A helical minibinder against acylphosphatase

The binder covered one face of a helix on the enzyme acylphosphatase, along with the flanking loops, part of a neighboring helix and a strand near the C-terminus. Every structure and every change in binding here came from prediction, not measurement.

Target sequence: MKGHSKQHIRCIFHGRVQGVGFRYTTLHVAGRYDVAGHVRNMPDGTVELVAEGAPGEIEKFIAEVEKRMERYISHKTVERSNQIAGLEGFDIAF

Starting binder: QNEREKAKKKLKRAERNLRPSKRIQKRLRKRLKEVKKSGENSEEYEKIKQELIHLAKLNAESEARIQRLRAAL

Here is the predicted structure of the unmutated complex.
Amino acid sequence: MKGHSKQHIRCIFHGRVQGVGFRYTTLHVAGRYDVAGHVRNMPDGTVELVAEGAPGEIEKFIAEVEKRMERYISHKTVERSNQIAGLEGFDIAF
Amino acid sequence: QNEREKAKKKLKRAERNLRPSKRIQKRLRKRLKEVKKSGENSEEYEKIKQELIHLAKLNAESEARIQRLRAAL
């Protein structure tokens, strides 16, 4: 099973993360990395980020988002999976 | 040749991700005009204006990167 290096992650950001430009920043940052997925506001006040790509690309992507938005984030939860959905492109979901 | 293909993929990805951002920007500009025209000088107007300022900075960063990627090809 060589060559399968993609990861699927679902990350939930907690804090004052809605209404502060989080989704726009995430969309912008996603254009700098080889990742696919979406970012969306959740009804409970959190922000969901779903990403697929090489683990190193995903880590760099999330790290840059966290750096830009660090004053708003209290913590995040992360679910990782090798079950690849085959996401293409990156967009804001509603 | 392999490096050129990688550079083209980076450019396509950057261009693809700018499209939804530009779409949102266009929608916000239209909404701002509607709020201003209605005469309701509200928190809504100021909120949209600040969102547009933030988005314009992000789009300018993306456009500058796209120009650099194109020049490298």
């Amino acid at each position: 099973m060589k060559g399968h290096s993609k990861q699927h992650i679902r990350c939930i950001f907690h804090g004052r993360v809605q209404g502060v430009g989080f989704r726009y920043t995430t969309l912008h940052v996603a254009g700098r990395y080889d990742v696919a997925g979406h970012v969306r506001n959740m009804p409970d006040g959190t922000v969901e980020l779903v990403a697929e790509g090489a683990p190193g690309e995903i880590e760099k992507f999330i790290a840059e988002v966290e750096k830009r938005m660090e004053r708003y984030i209290s913590h995040k939860t992360v679910e990782r999976s090798n079950q690849i959905a085959g996401l293409e492109g990156f967009d804001i979901a509603f | 040749q392999n490096e050129r293909e990688k550079a083209k993929k980076k450019l396509k990805r950057a261009e693809r991700n700018l499209r939804p951002s530009k779409r949102i920007q266009k929608r916000l500009r239209k909404r701002l005009k509607e709020v201003k025209k209605s005469g309701e000088n509200s928190e809504e107007y100021e909120k949209i204006k600040q969102e547009l300022i933030h988005l314009a900075k992000l789009n300018a960063e993306s456009e500058a990167r796209i120009q650099r990627l194109r020049a490298a090809l």

Each variant was built from the best design so far, called the reference, and compared with it. The starting binder was the first reference, and all swaps were on the binder.

N17W replaced an asparagine in the first helix that hydrogen-bonded to the backbone of target A30 and rested against G31. The variant's predicted grip was far looser. It could not be placed on the target with confidence, perhaps because tryptophan was too bulky so near the target's backbone.

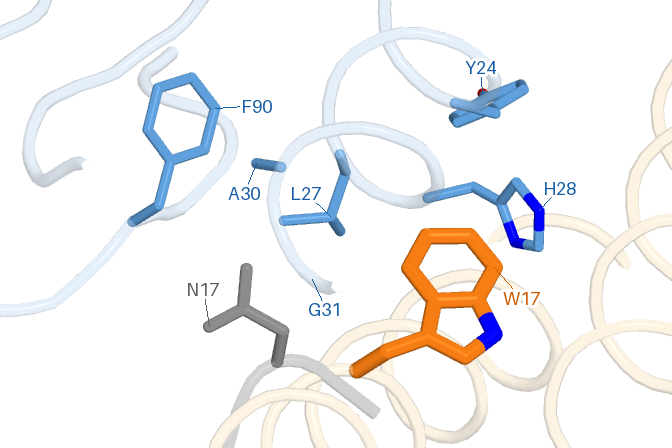
N17W, with the old side chain gray, the new one orange, and target residues including L27, A30 and G31 blue. Here and below, any dashes link polar atoms that lie close in one sampled model; the description keeps to bonds found in a majority of the models.

L58K changed a leucine in the second helix that lay against target Y24, T25 and H28, its backbone hydrogen-bonded to H28. The swap greatly weakened predicted binding. No reliable complex emerged, plausibly because burying a charge is costly.

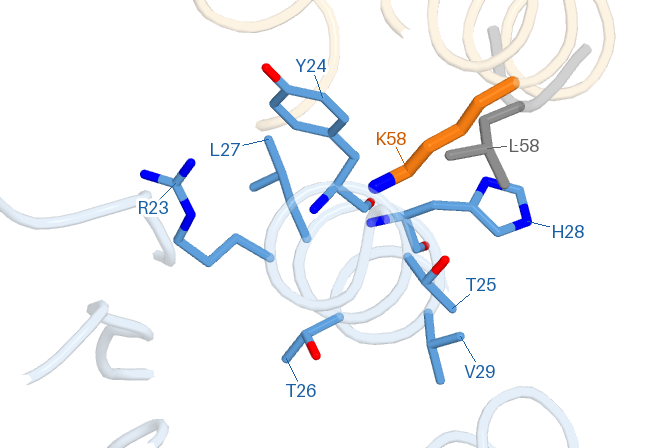
L58K overlaid on the reference's pose, near target Y24, T25 and H28.

R16H and S21T together altered first-helix residues that grazed target G89 and L27, respectively. Once they were introduced, the design became a much weaker binder in the model. Its position was uncertain, and such faint contacts did not explain the loss.

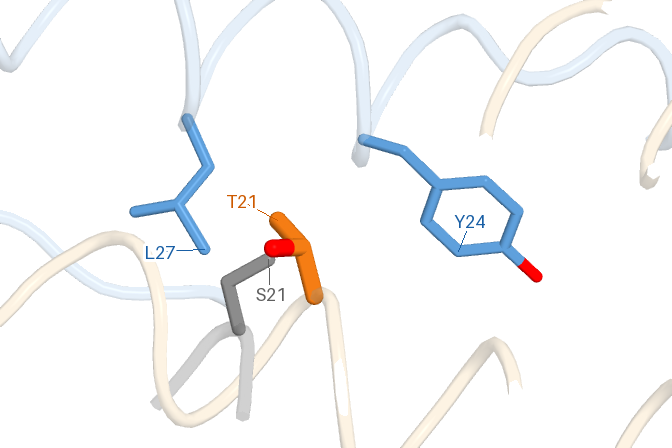
S21T beside target Y24 and L27.

S62H replaced a second-helix serine that hydrogen-bonded to target H28. Given this swap, the binder was expected to bind far worse. It found no convincing fit, suggesting too little room for a ring.

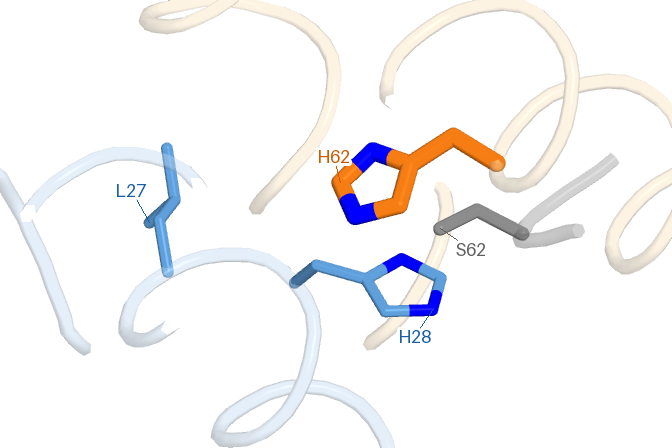
S62H beside target L27 and H28.

L58D put aspartate in place of the leucine lying on target Y24, T25 and H28. The model indicated a much weaker interface. As with lysine, no dependable arrangement appeared, so this patch probably preferred a nonpolar partner to either charge.

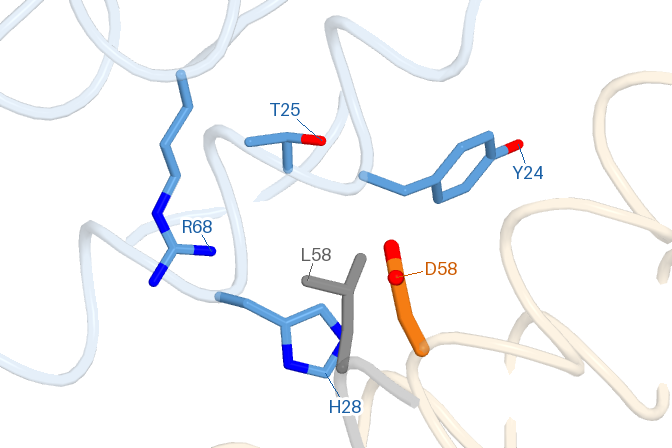
L58D with target Y24, T25, H28 and R68.

E61A shortened a second-helix glutamate that leaned on target H28, hydrogen-bonded to it and formed a salt bridge with target R68. When it was tried, computed binding dropped. Alanine only brushed H28, and the missing polar bonds were the likely cost.

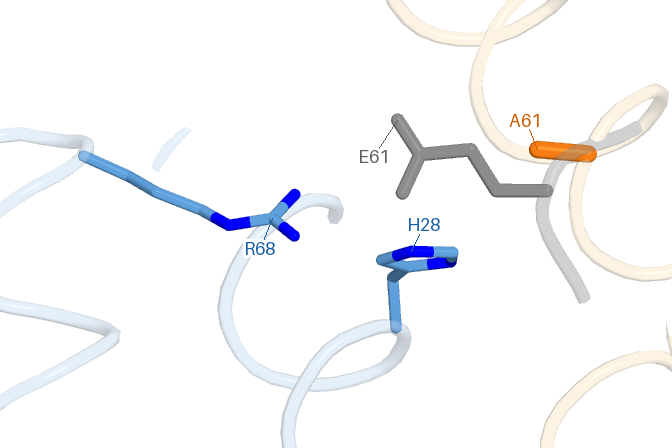
E61A with target H28 and R68.

R16Q and S62P jointly replaced the arginine skimming target G89 and the serine bonded to target H28. The modelled grip was far looser, with no trustworthy placement. Proline may have distorted the second helix, although neither swap was tested alone.

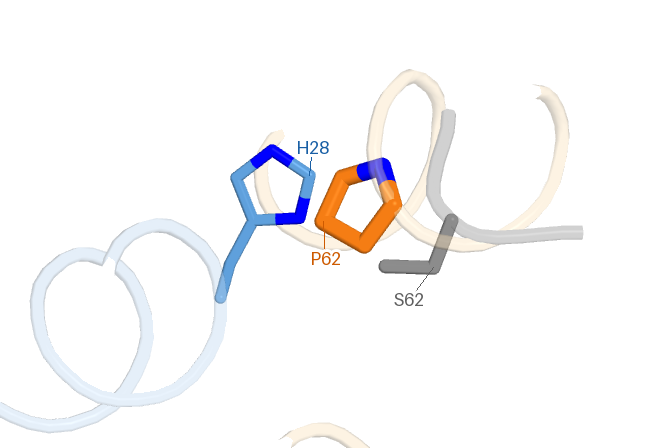
S62P overlaid on the reference's pose, near target H28.

E61L exchanged the glutamate linking target H28 and R68 for leucine. This weakened predicted binding. Like alanine, leucine scarcely met H28, suggesting that nonpolar bulk could not stand in for the carboxylate.

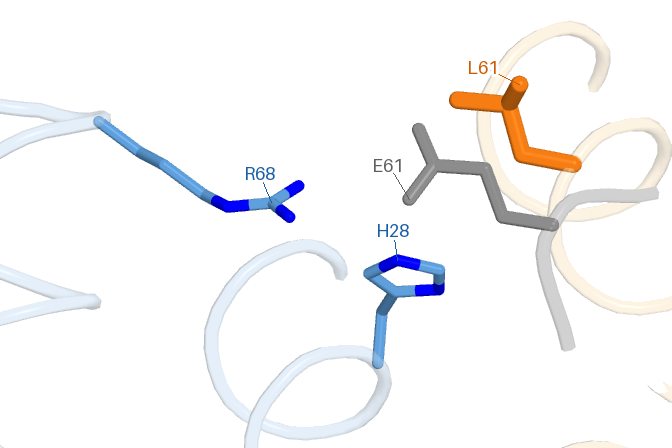
E61L with target H28 and R68.

S62N replaced the serine bonded to target H28 with a larger polar residue. With it in place, the design became a weaker binder by prediction. Asparagine made only glancing contact with H28, so the hydrogen bond probably depended on serine's short reach.

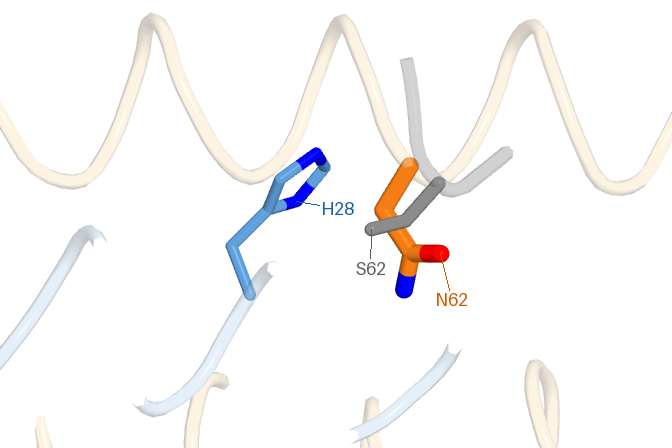
S62N beside target H28.

K47Q and H54L came together in the second helix. K47 had no lasting target contact, while H54 sat against target G21 and Y24 and hydrogen-bonded to T25. Given both swaps, the binder was expected to bind better, and this variant became the reference. Q47 hydrogen-bonded to the backbone of target G19, and L54 kept only the G21 contact. Either the new bond or a nonpolar cover over the glycine could have helped, and the pair left that open.

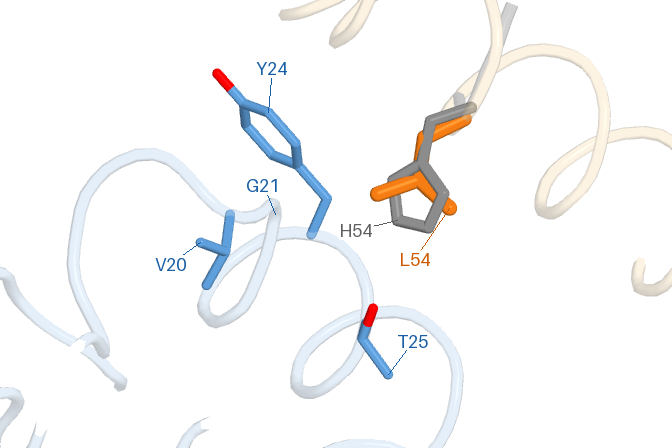
H54L with target V20, G21, Y24 and T25.

E51D and L55K changed two second-helix residues lying against target Y24, with E51 also hydrogen-bonded to it in the new reference. The model reported a weaker interface. D51 still touched the tyrosine but lost the bond, and K55 hardly reached it. Elsewhere, binder Q47 settled against target G19, binder R13 lost its packing against target Y33 and D34, and binder N17 lost a bond to the backbone of target L27. A poorer hold on Y24 was a plausible cause, though neither swap could be singled out.

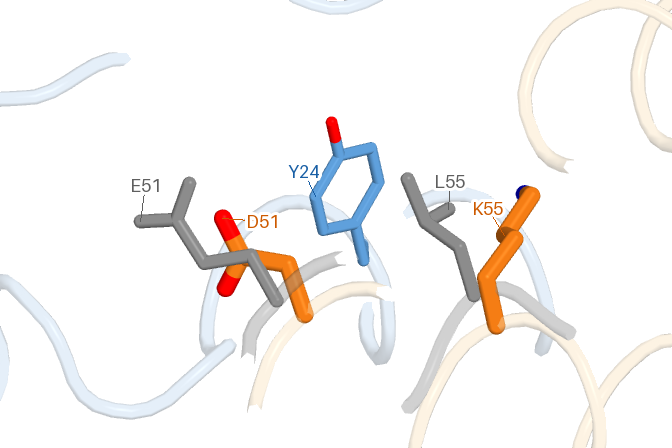
E51D and L55K around target Y24.

L28A and L58A trimmed two leucines. Binder L28, in the first helix, grazed target Y24, while L58 lay on target Y24 and H28 and bonded to the latter through its backbone. When the pair was tried, predicted binding fell sharply, leaving no well-defined complex. Lost packing at position 58 would fit the earlier swaps there, but L28A may have contributed.

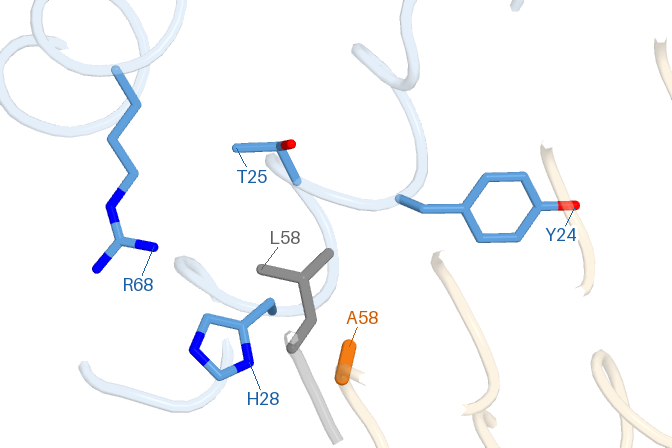
L58A with target Y24, T25, H28 and R68.

L28K changed only the leucine that grazed target Y24. The predicted grip was tighter, and the swap joined K47Q and H54L in the reference. Lysine hydrogen-bonded to Y24, while binder I24 lost contact with target I92. The long side chain and its amino tip probably turned a marginal contact into a useful one.

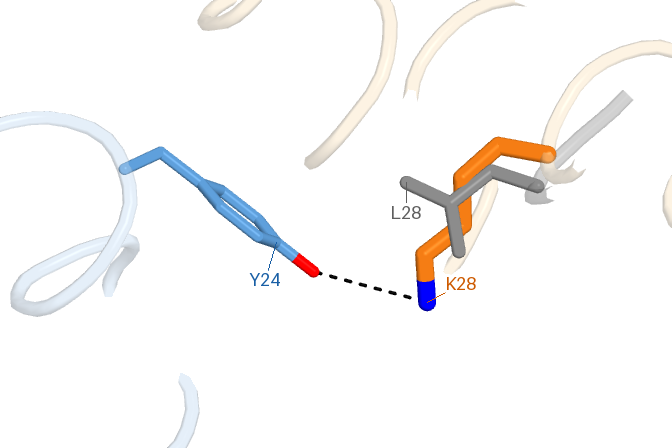
L28K beside target Y24.

E61R reversed the charge of the glutamate that engaged target H28 and R68. It severely weakened computed binding. Those interactions vanished and arginine sat near the positive R68, so repulsion likely added to the loss seen with neutral replacements.

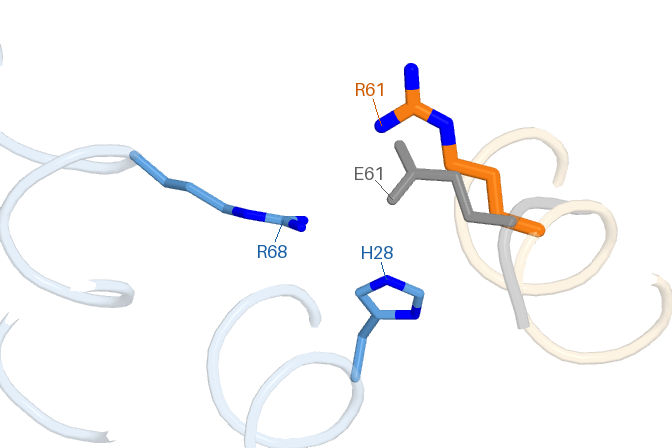
E61R with target H28 and R68.

P20I replaced a first-helix proline that by now rested on target L27. Once it was introduced, the design became a tighter binder in the model, and the swap was kept in the reference. Isoleucine retained the L27 contact, while binder R16 gained a hydrogen bond to the backbone of target F90 and a salt bridge with D91. Removing proline may have made the helix more regular and positioned R16 better.

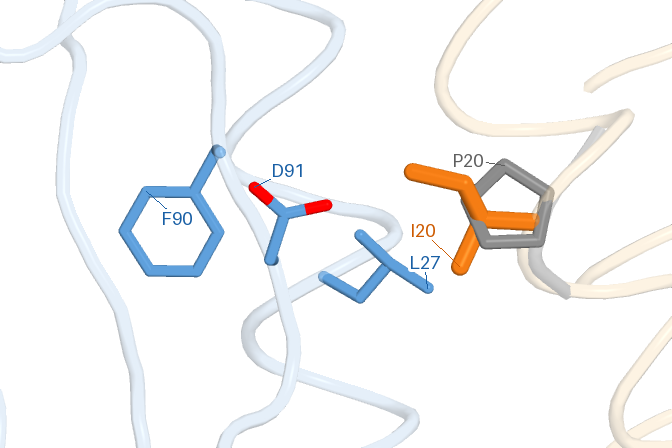
P20I with target L27, F90 and D91.

R70K altered a second-helix arginine with no persistent target contact. Given this swap, the binder was expected to bind about the same, and the reference stood. Lysine also stayed off the target, which likely explained the result, although binder K28 and L58 picked up packing against target Y24 and T25, respectively.

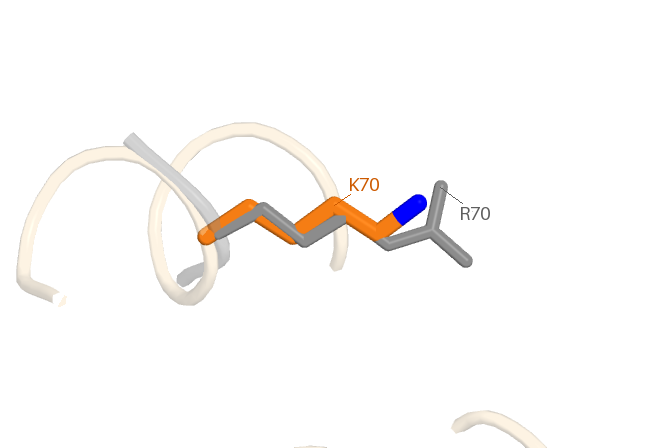
R70K, with no target residue near enough to draw.

R13F replaced a first-helix arginine that lay across target G31, Y33 and D34, hydrogen-bonding to the Y33 backbone and forming a salt bridge with D34. The model showed a weaker interface. Phenylalanine kept the packing but neither polar link. A new salt bridge from binder K9 to target D34, and packing of binder K28 against target Y24, apparently did not compensate.

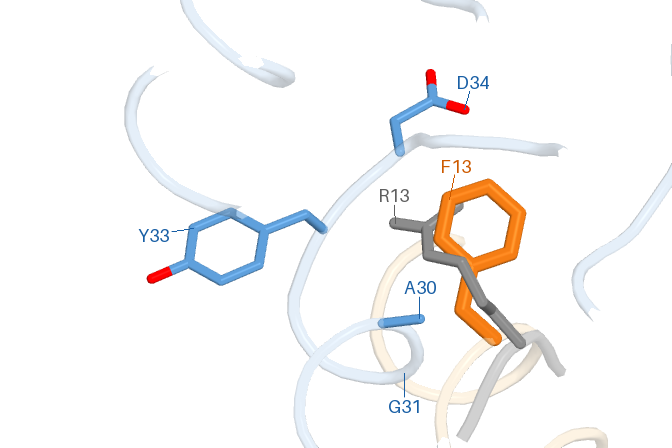
R13F with target A30, G31, Y33 and D34.

The best design overall carried P20I, L28K, K47Q and H54L. It was predicted to bind far better than the starting binder, with a confidently modelled interface.

Final binder: QNEREKAKKKLKRAERNLRISKRIQKRKRKRLKEVKKSGENSEEYEQIKQELILLAKLNAESEARIQRLRAAL

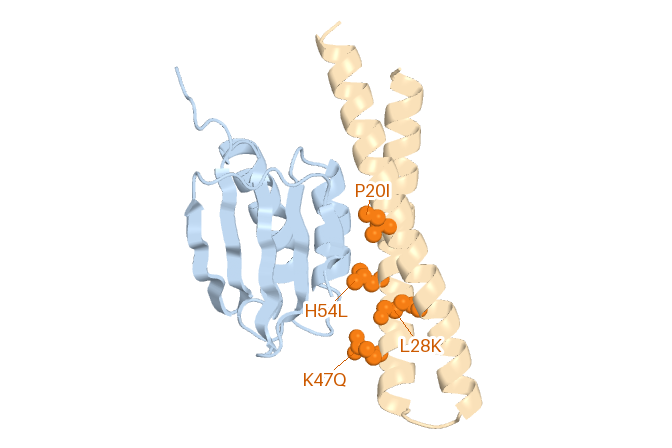
The final complex, with the target pale blue, the binder pale orange and the changed side chains as orange spheres.

The predictions favored a nonpolar center ringed by polar contacts. Leucine at binder position 58 covered target Y24 and H28. Binder I24 and L55 also lay against Y24, while K28 and E51 hydrogen-bonded to it. Beside target H28, the model preferred glutamate at 61, paired with target R68, and a small serine at 62, although that serine was not among the final contacts.

At the edges, the predictions favored arginine at binder positions 13 and 16, facing target D34 and D91, asparagine at 17 to bond to the target's backbone, and isoleucine over proline at 20. Glutamine at 47 and leucine at 54 were favored as a pair against target G19 and G21. The predictions argued against a charge at 58, bulky rings at 17 or 62, a neutral or especially a positive residue at 61, and trading the polar bonds at 13 for packing alone.